# A nanobody against a MYND-type domain protein

A phenylalanine, set among acidic residues on a helix, marks this site on a MYND-type domain-containing protein from Sordariales. Beside it lies a cysteine-rich loop. Every structure and outcome described here was computed, and none has been tested experimentally.

Target: MPPPDFTSPTVFQTFNTIPSTTTPTPPSETYYLLAEIKENLSLTRPTLICSDLSSTSFALTWSDLHASPHASDVDFKGLGLKKGNCILLPNAKRTDSSDEVKQGKVVIPGAKDEWEAQSGLRVIPGKLAKVVEVGQDWEFVIEEGEGKCGNCGKEGGEEDLAKCTGCRGVGYCSKECQVEAWTEGGHKSACKIIKSFKEIWP

Starting nanobody: QVQLVESGGGLVQPGGSLRLSCVASGFLFSFSEMNWFRQAPGKEREFVAGVSRGGKSTYYADSVKGRFTVSRDDAKNTVYLQMNSLKPEDTGVYYCKREGKRPELELWGQGTQVTVSS

Folding the sequences together gives this model.
Amino acid sequence: MPPPDFTSPTVFQTFNTIPSTTTPTPPSETYYLLAEIKENLSLTRPTLICSDLSSTSFALTWSDLHASPHASDVDFKGLGLKKGNCILLPNAKRTDSSDEVKQGKVVIPGAKDEWEAQSGLRVIPGKLAKVVEVGQDWEFVIEEGEGKCGNCGKEGGEEDLAKCTGCRGVGYCSKECQVEAWTEGGHKSACKIIKSFKEIWP
Amino acid sequence: QVQLVESGGGLVQPGGSLRLSCVASGFLFSFSEMNWFRQAPGKEREFVAGVSRGGKSTYYADSVKGRFTVSRDDAKNTVYLQMNSLKPEDTGVYYCKREGKRPELELWGQGTQVTVSS
Repeated sequence: MPPPDFTSPTVFQTFNTIPSTTTPTPPSETYYLLAEIKENLSLTRPTLICSDLSSTSFALTWSDLHASPHASDVDFKGLGLKKGNCILLPNAKRTDSSDEVKQGKVVIPGAKDEWEAQSGLRVIPGKLAKVVEVGQDWEFVIEEGEGKCGNCGKEGGEEDLAKCTGCRGVGYCSKECQVEAWTEGGHKSACKIIKSFKEIWP
Repeated sequence: QVQLVESGGGLVQPGGSLRLSCVASGFLFSFSEMNWFRQAPGKEREFVAGVSRGGKSTYYADSVKGRFTVSRDDAKNTVYLQMNSLKPEDTGVYYCKREGKRPELELWGQGTQVTVSS
């Protein structure tokens, strides 16, 4: 299934355009907050600083249902929540800024062991610019892998081209071409993003 | 946005040289095969030169072989056309094109004017 339209501001929203937590009626159709993780500031509370499609910085934190969660309660490494990767949050809401809280934030709802299931949080391995490049030109990305080597462009049938085991979206006419594309041609980062998109929107 | 932007055109005397650049944005440039076309006044666009993914293969129209060199720099999302020994018949608007398997996946730049005149 193709990803949603990455060029649509109603589908891929920003921190400033998503509803606040005080909005009584959310939109009926799914929307996403897509942002790049810029810093992990988790000293005691789990806190990531993210930058969205409009380059607006915001804090991503976890719910304080019982008491503020400790940073050790979030498996940042196991979830891939590190600088240079992106988060994708369906139907995200923001808290508003106030005199007491100068910067609004996005709060992952729920409790330990329920955060991903409750929020729908996904992590996409790669920087925001690259994620957008893959998403907004998806048909080009998937169709250019068929019948041509992903490194040198040499044409061949499916029997003549081996697909990348990671993303299955790009074929190569030889192991040498696959290795060269992986190491020098930039396929490694794109492959991870393509695989993530296929998992998020199967 | 997904786009191609050409630059480097201008007025040059016969025998001169120009280097055209085409900067891509908004798509996986490394996945692309990139071509240069040109269009003289009153004529159809014609192929000039092209470069495969990864730069392993280059292609040239007979009229420019030995004089023009196409190359790419995937780190800068840029394809180049080095034009040497320019002739008046090289005059035209030069367009950068991303090839696609279907017409809907093709992408054209807006072009840059090259004028070879004494």

That phenylalanine is the target's Phe140. In the starting model, the nanobody's CDR1 and CDR3 gathered around it, while CDR2 reached the loop at the target's Cys152. Below, residues numbered 130 or higher belong to the target, and the rest to the binder. Each mutant was built on the running best and compared with it.

## 1. G26A+L28E

The binder's Gly26 made a backbone hydrogen bond to Gln136, and Leu28 lay against Lys130, Val134 and Val141. Replacing both was predicted to impair binding severely, so the starting design stayed.

No reliable pose emerged. Glutamate may have suited the valines poorly, although alanine could also have contributed.

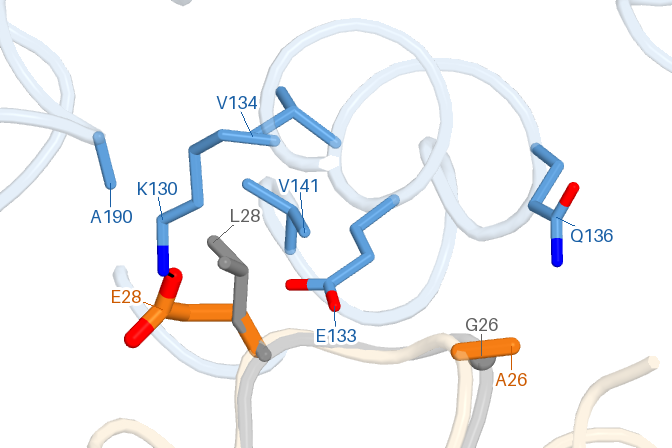
L28E and G26A near Lys130, Val134 and Gln136, with old side chains gray, new ones orange and target residues blue. These views use one predicted model apiece and draw its polar contacts as dashes; the description keeps to bonds found in a majority of the models.

## 2. F31Y+S32M+E33D+S57N

Phe31 sat among Phe140, Val141, Val170 and Ile194, and Ser32 grazed Phe140. Glu33 formed a salt bridge with Lys148, while Ser57 had no lasting contact. Predicted binding was improved, and this mutant became the running best.

Tyr31 touched Val141 and hydrogen-bonded to His187, and Met32 rested on Asp137 and Phe140. Asp33 lost the salt bridge, Asn57 brushed Cys152, and Leu28 traded Val141 for Glu133 and Asp137. The added hydroxyl and methionine's reach plausibly helped, but neither was tested alone.

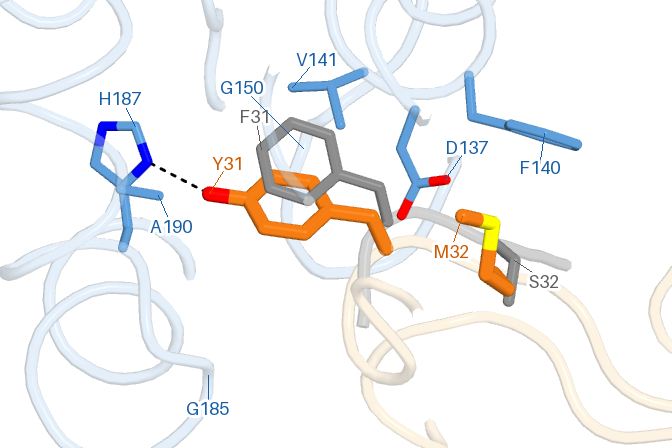
F31Y and S32M beside the target's Asp137, Phe140, Val141 and His187.

## 3. Y31V+R53S+R102L+L105Y

Tyr31 engaged Val141 and His187, Arg53 lay on Cys152 and Gly153, Arg102 paired with Glu139, and Leu105 covered Glu139 and Phe140. The set was computed to be highly unfavorable and was dropped.

The nanobody could not be placed with confidence, perhaps because it had lost both the tyrosine hydroxyl and the charge facing Glu139.

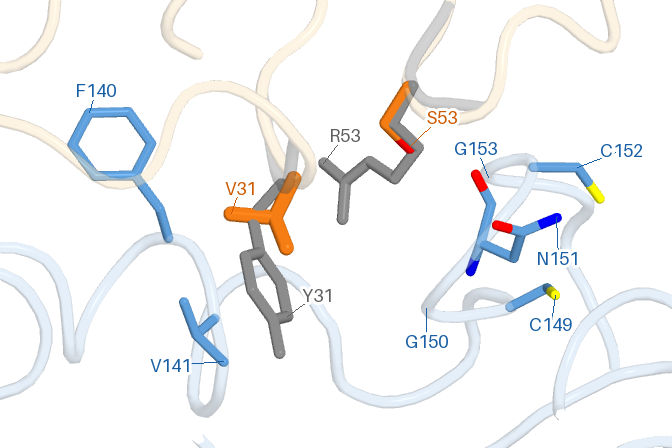
Y31V and R53S, overlaid on the earlier pose, near Val141, Cys152 and Gly153.

## 4. F27Y+L28R+Y31F+S52D

Phe27 skimmed the helix, where Leu28 contacted Lys130, Glu133, Val134 and Asp137. Tyr31 bonded to His187, and Ser52 grazed Cys152. Predicted binding was sharply reduced, and mutant 2 stood.

There was no dependable pose. Phenylalanine had been accommodated at position 31 initially, so suspicion fell more on the new charges, such as arginine beside Lys130.

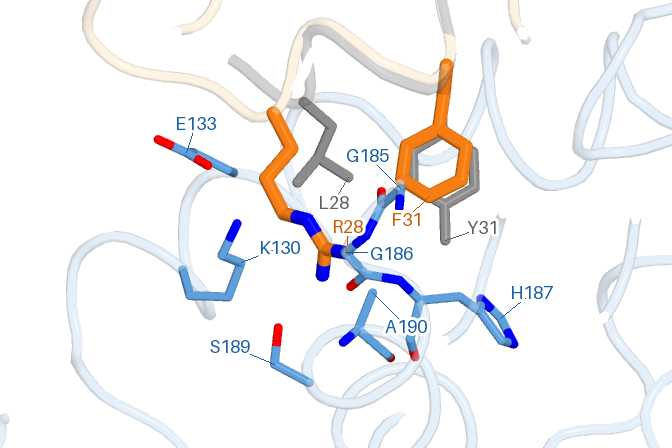
L28R and Y31F, overlaid on the earlier pose, near Lys130, Glu133 and His187.

## 5. G26K+R53H+G100M+K101N

Gly26 bonded to Gln136, Arg53 rested on the cysteine-rich loop, Gly100 just reached Phe140, and the Lys101 backbone bonded to Glu144. These substitutions were predicted to diminish binding greatly and were discarded.

No trustworthy contacts were available to explain this. Long side chains replacing the glycines may have crowded the interface.

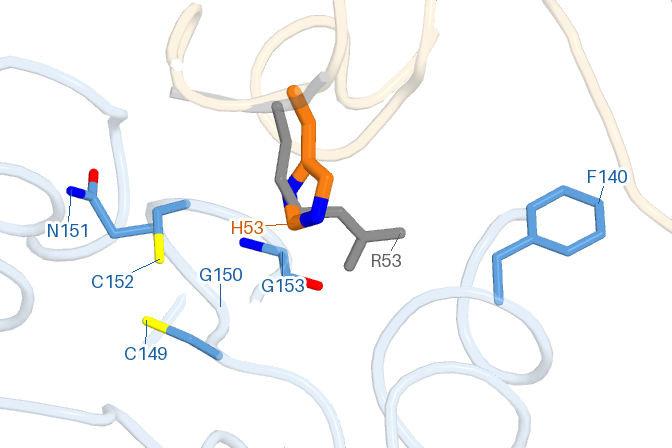
R53H beside the target's loop from Cys149 to Gly153.

## 6. G54N+G100S

Gly54 shared a backbone-to-backbone hydrogen bond with Asn151, and Gly100 lightly touched Phe140. The pair was predicted to boost binding greatly, giving a new running best.

Asn54 kept the backbone bond, nestled against Asn151 and Cys152, and hydrogen-bonded to Glu180. Ser100 pressed on Phe140 and bonded to Glu146. Elsewhere, Asp33 gained a salt bridge with Lys148, and Tyr31 reached Val170. Compact polar side chains apparently filled gaps while donating hydrogen bonds to glutamates, though their separate contributions remained unknown.

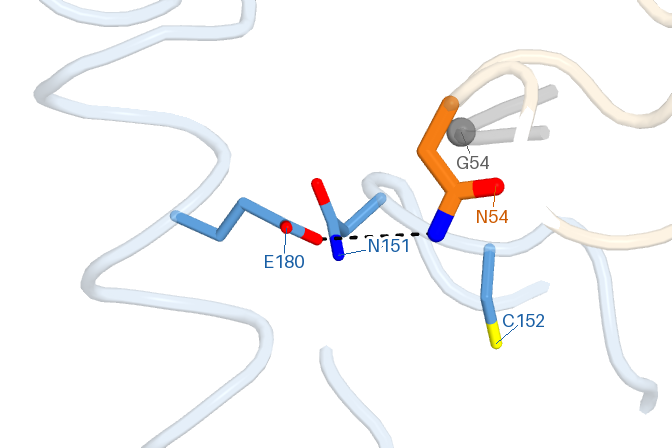
G54N with the target's Asn151, Cys152 and Glu180.

## 7. G26H+S100I

Gly26 held Gln136 through its backbone, while Ser100 engaged Phe140 and Glu146. Predicted binding was much reduced, so mutant 6 remained the running best.

His26 preserved the backbone bond. Ile100 touched Glu146 without bonding to it and no longer rested on Phe140. A greasy group against a carboxylate was a likely cost, but histidine could not be cleared.

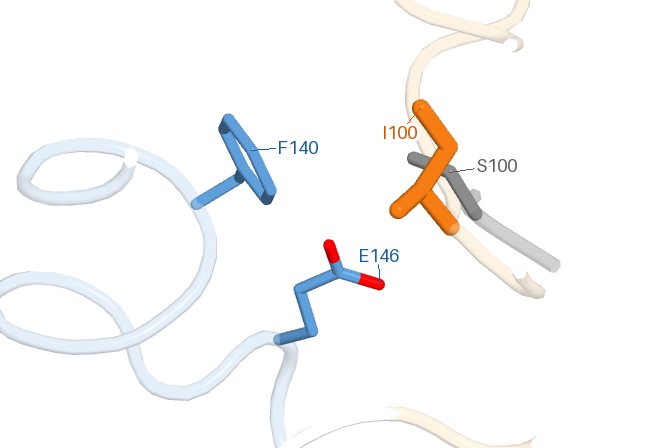
S100I with the target's Phe140 and Glu146.

## 8. G26N+R53T+N57W+R102H

Gly26 bonded to Gln136, and Arg53 stretched along the loop, bonding to the Cys149 backbone despite the like charge of nearby Lys148. Asn57 brushed Cys152 and Lys154, and Arg102 paired with Glu139. This mutant was computed to be strongly unfavorable and was set aside.

Asn26 kept its bond, Thr53 and Trp57 bonded to the loop's backbone, and His102 hydrogen-bonded to Glu139. Those contacts perhaps could not repay the lost salt bridge, or Ser100's lost bond to Glu146.

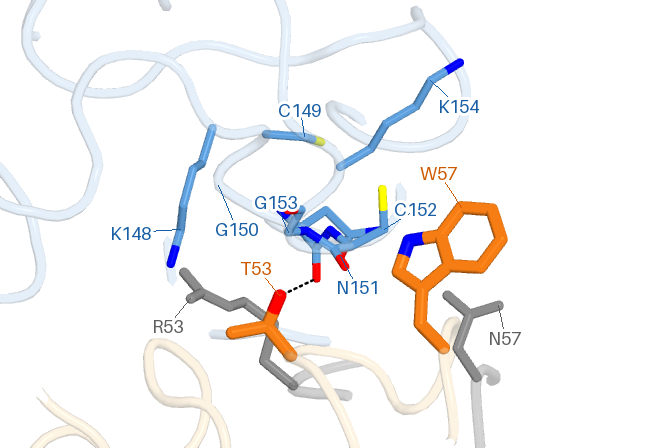
R53T and N57W along the target's loop from Lys148 to Lys154.

## 9. L28R+R53N

Leu28 lay along the helix from Lys130 to Asp137, and Arg53 spanned the loop from Lys148 to Gly153. The substitutions were predicted to impair binding heavily and were not kept.

No convincing pose was found. Arginine at position 28 had also accompanied a loss in mutant 4, but shortening residue 53 could have mattered as much.

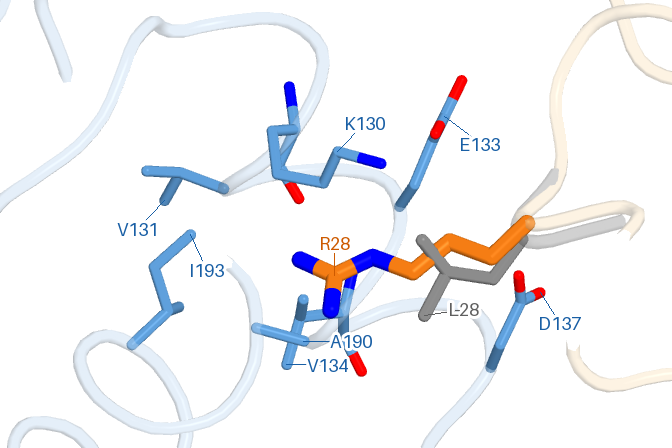
L28R, overlaid on the earlier pose, among Lys130, Glu133, Val134 and Asp137.

## 10. D33L+N54F

Asp33 paired with Lys148, and Asn54 engaged Asn151, Cys152 and Glu180. Predicted binding was greatly reduced, leaving mutant 6 in place.

The binding geometry was uncertain. Neither hydrophobic side chain could reproduce the polar bonds, and phenylalanine may have been too bulky beside the loop.

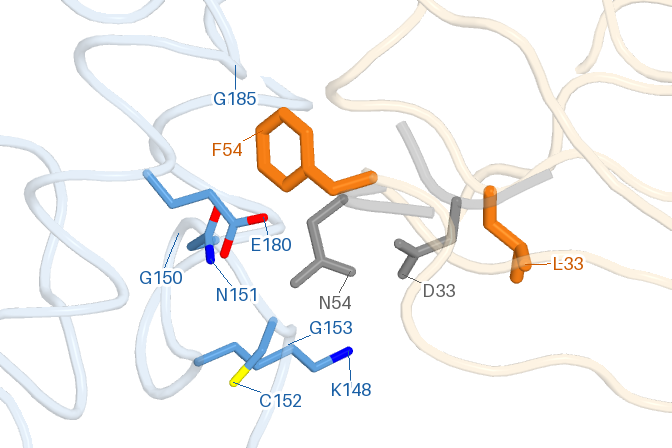
N54F and D33L near the target's Lys148, Asn151 and Glu180.

## 11. L28T+M32S

Leu28 contacted Lys130, Glu133, Val134 and Asp137, while Met32 covered Asp137 and Phe140. The exchange was predicted to diminish binding sharply and was dropped.

Thr28 hydrogen-bonded to Asp137 but gave up Lys130 and Val134, and Ser32 scarcely reached Phe140. Tyr31 left His187 and Val170 for Glu133 and Asp137. This suggested that the larger nonpolar side chains had helped position CDR1.

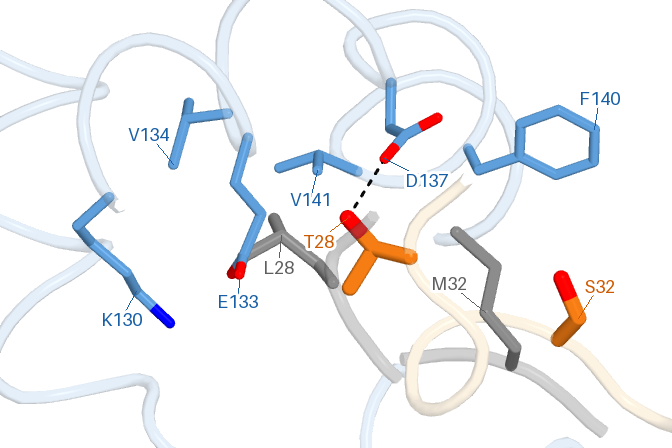
L28T and M32S near the target's Val134, Asp137 and Phe140.

## 12. L28T+F29L+D33I+N54F

Leu28 rested on the helix, Phe29 had no persistent target contact, Asp33 paired with Lys148, and Asn54 bonded to Asn151 and Glu180. The combination was computed to be very unfavorable, and the running best held.

No pose was credible. L28T and N54F had each appeared in earlier losses, so weaker helix packing and missing polar bonds were both plausible causes.

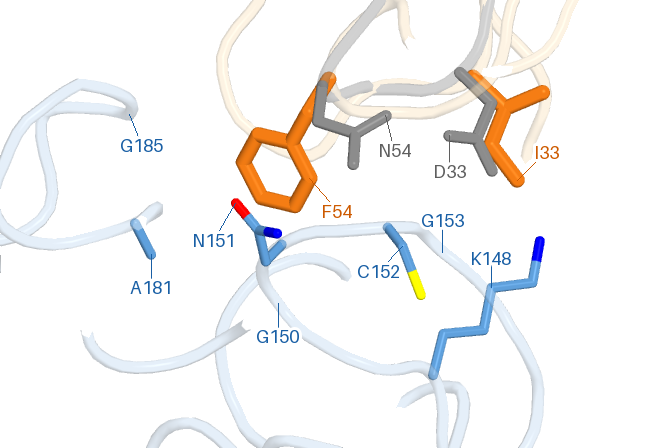
N54F and D33I, overlaid on the earlier pose, near Lys148, Asn151 and Cys152.

## 13. G26E+R98S

Gly26 bonded to Gln136, and Arg98 leaned on Phe140. Predicted binding was severely reduced, and neither substitution was retained.

The nanobody had no well-defined placement. Adding an acid and removing a base may have been costly opposite so acidic a helix, as may uncovering Phe140.

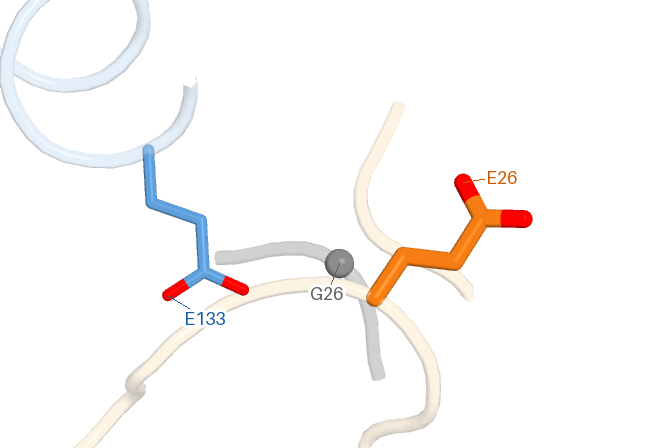
G26E, overlaid on the earlier pose, near the target's Glu133.

## 14. Y31S+R53N

Tyr31 sat against Val141, Val170 and Ala190 while bonding to His187, and Arg53 followed the cysteine-rich loop. Shortening both was predicted to impair binding greatly, so mutant 6 stayed.

No reliable pose resulted. Serine offered a hydroxyl but presumably lacked the reach and nonpolar surface of the ring, and asparagine probably covered less of the loop.

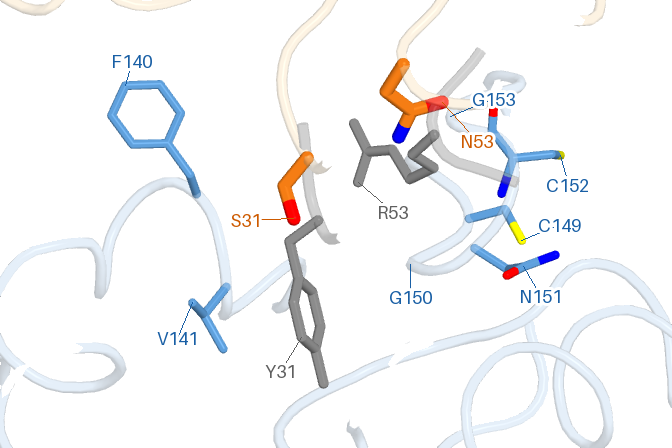
R53N and Y31S near the target's Val141, Cys149 and Cys152.

## 15. F27V+R102K

Phe27 skimmed Glu133, Gln136 and Asp137, and Arg102 formed a salt bridge with Glu139. Predicted binding was reduced, though less steeply than in the earlier losses, and the mutant was not kept.

Val27 settled on Asp137, and Lys102 paired with Glu143 instead. Gly26 lost its bond to Gln136, and Leu28 lost packing against Lys130 and Asp137. A looser CDR1 may have outweighed the salt bridges gained by Arg53 and Arg98.

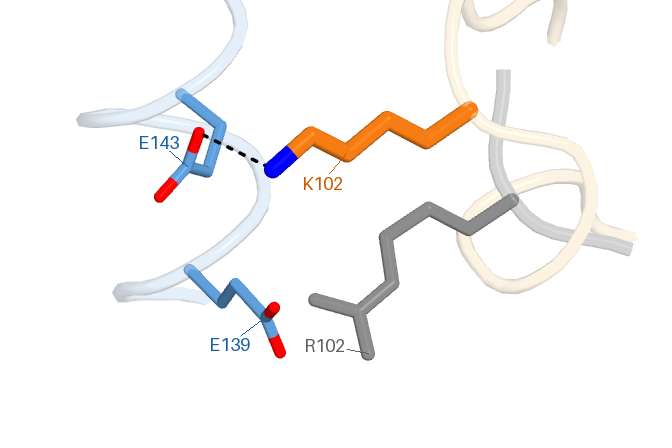
R102K with the target's Glu139 and Glu143.

## 16. Y31E+R53W+N57W+R102N

Tyr31 occupied the nonpolar patch beside His187, Arg53 and, more lightly, Asn57 touched the loop, and Arg102 paired with Glu139. The mutant was computed to be highly unfavorable and was discarded.

Its pose was unresolved. Placing glutamate among valines was one likely penalty of several.

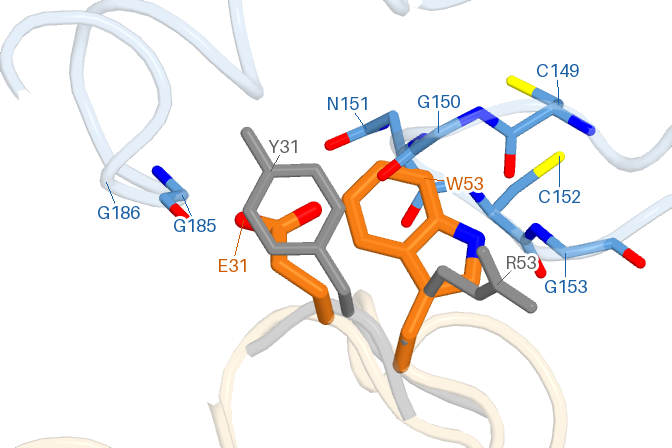
R53W and Y31E, overlaid on the earlier pose, near Cys149, Cys152 and Gly185.

## 17. L28T+M32S+N54S+S100G

Leu28 and Met32 lay on the helix, Asn54 bonded to Glu180, and Ser100 bonded to Glu146. Trimming them all was predicted to diminish binding greatly, and the running best stood.

No confident placement emerged, consistent with mutant 11's packing losses being compounded by missing hydrogen bonds.

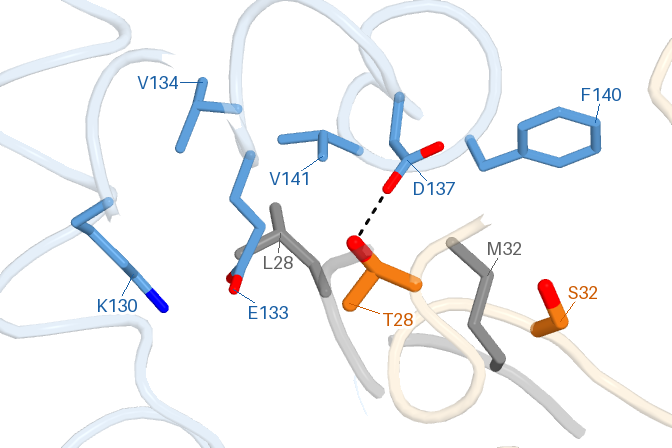
L28T and M32S along the target's helix from Lys130 to Val141.

## What the target wants from a binder

The overall best was mutant 6, carrying F31Y+S32M+E33D+G54N+S57N+G100S. Its predicted binding was greatly improved over the start, and its interface was modelled with confidence.

Final nanobody: QVQLVESGGGLVQPGGSLRLSCVASGFLFSYMDMNWFRQAPGKEREFVAGVSRNGKNTYYADSVKGRFTVSRDDAKNTVYLQMNSLKPEDTGVYYCKRESKRPELELWGQGTQVTVSS

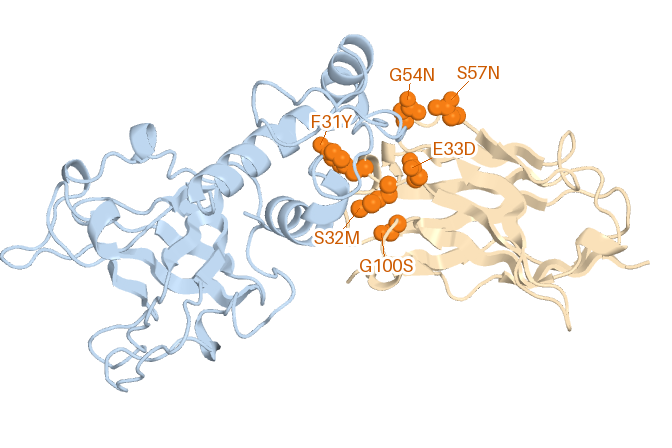
The final complex, with the target pale blue, the binder pale orange and side chains that differ from the start as orange spheres.

Along the target's helix, the predictions favored substantial nonpolar side chains: Leu28 against Val134, and Met32 against Phe140, which Arg98 and Leu105 also flanked. At position 31 they favored tyrosine, with packing on Val141, Val170 and Ala190 and a hydrogen bond to His187.

Around that core, they favored compact hydrogen-bond donors, Asn54 for Glu180 and Ser100 for Glu146, with the long Arg53 lying along the cysteine-rich loop. Complementary charges completed the interface: Asp33 with Lys148, Lys56 with Glu180, Lys101 with Glu155, and Arg102 with Glu139.

The predictions disfavored mutants with charged or smaller residues at 28 and 31, bulky hydrophobic ones at 33, 54 and 100, or replacements for Gly26, Arg53 or Arg102. Because substitutions always came in groups, each of these preferences remained an inference.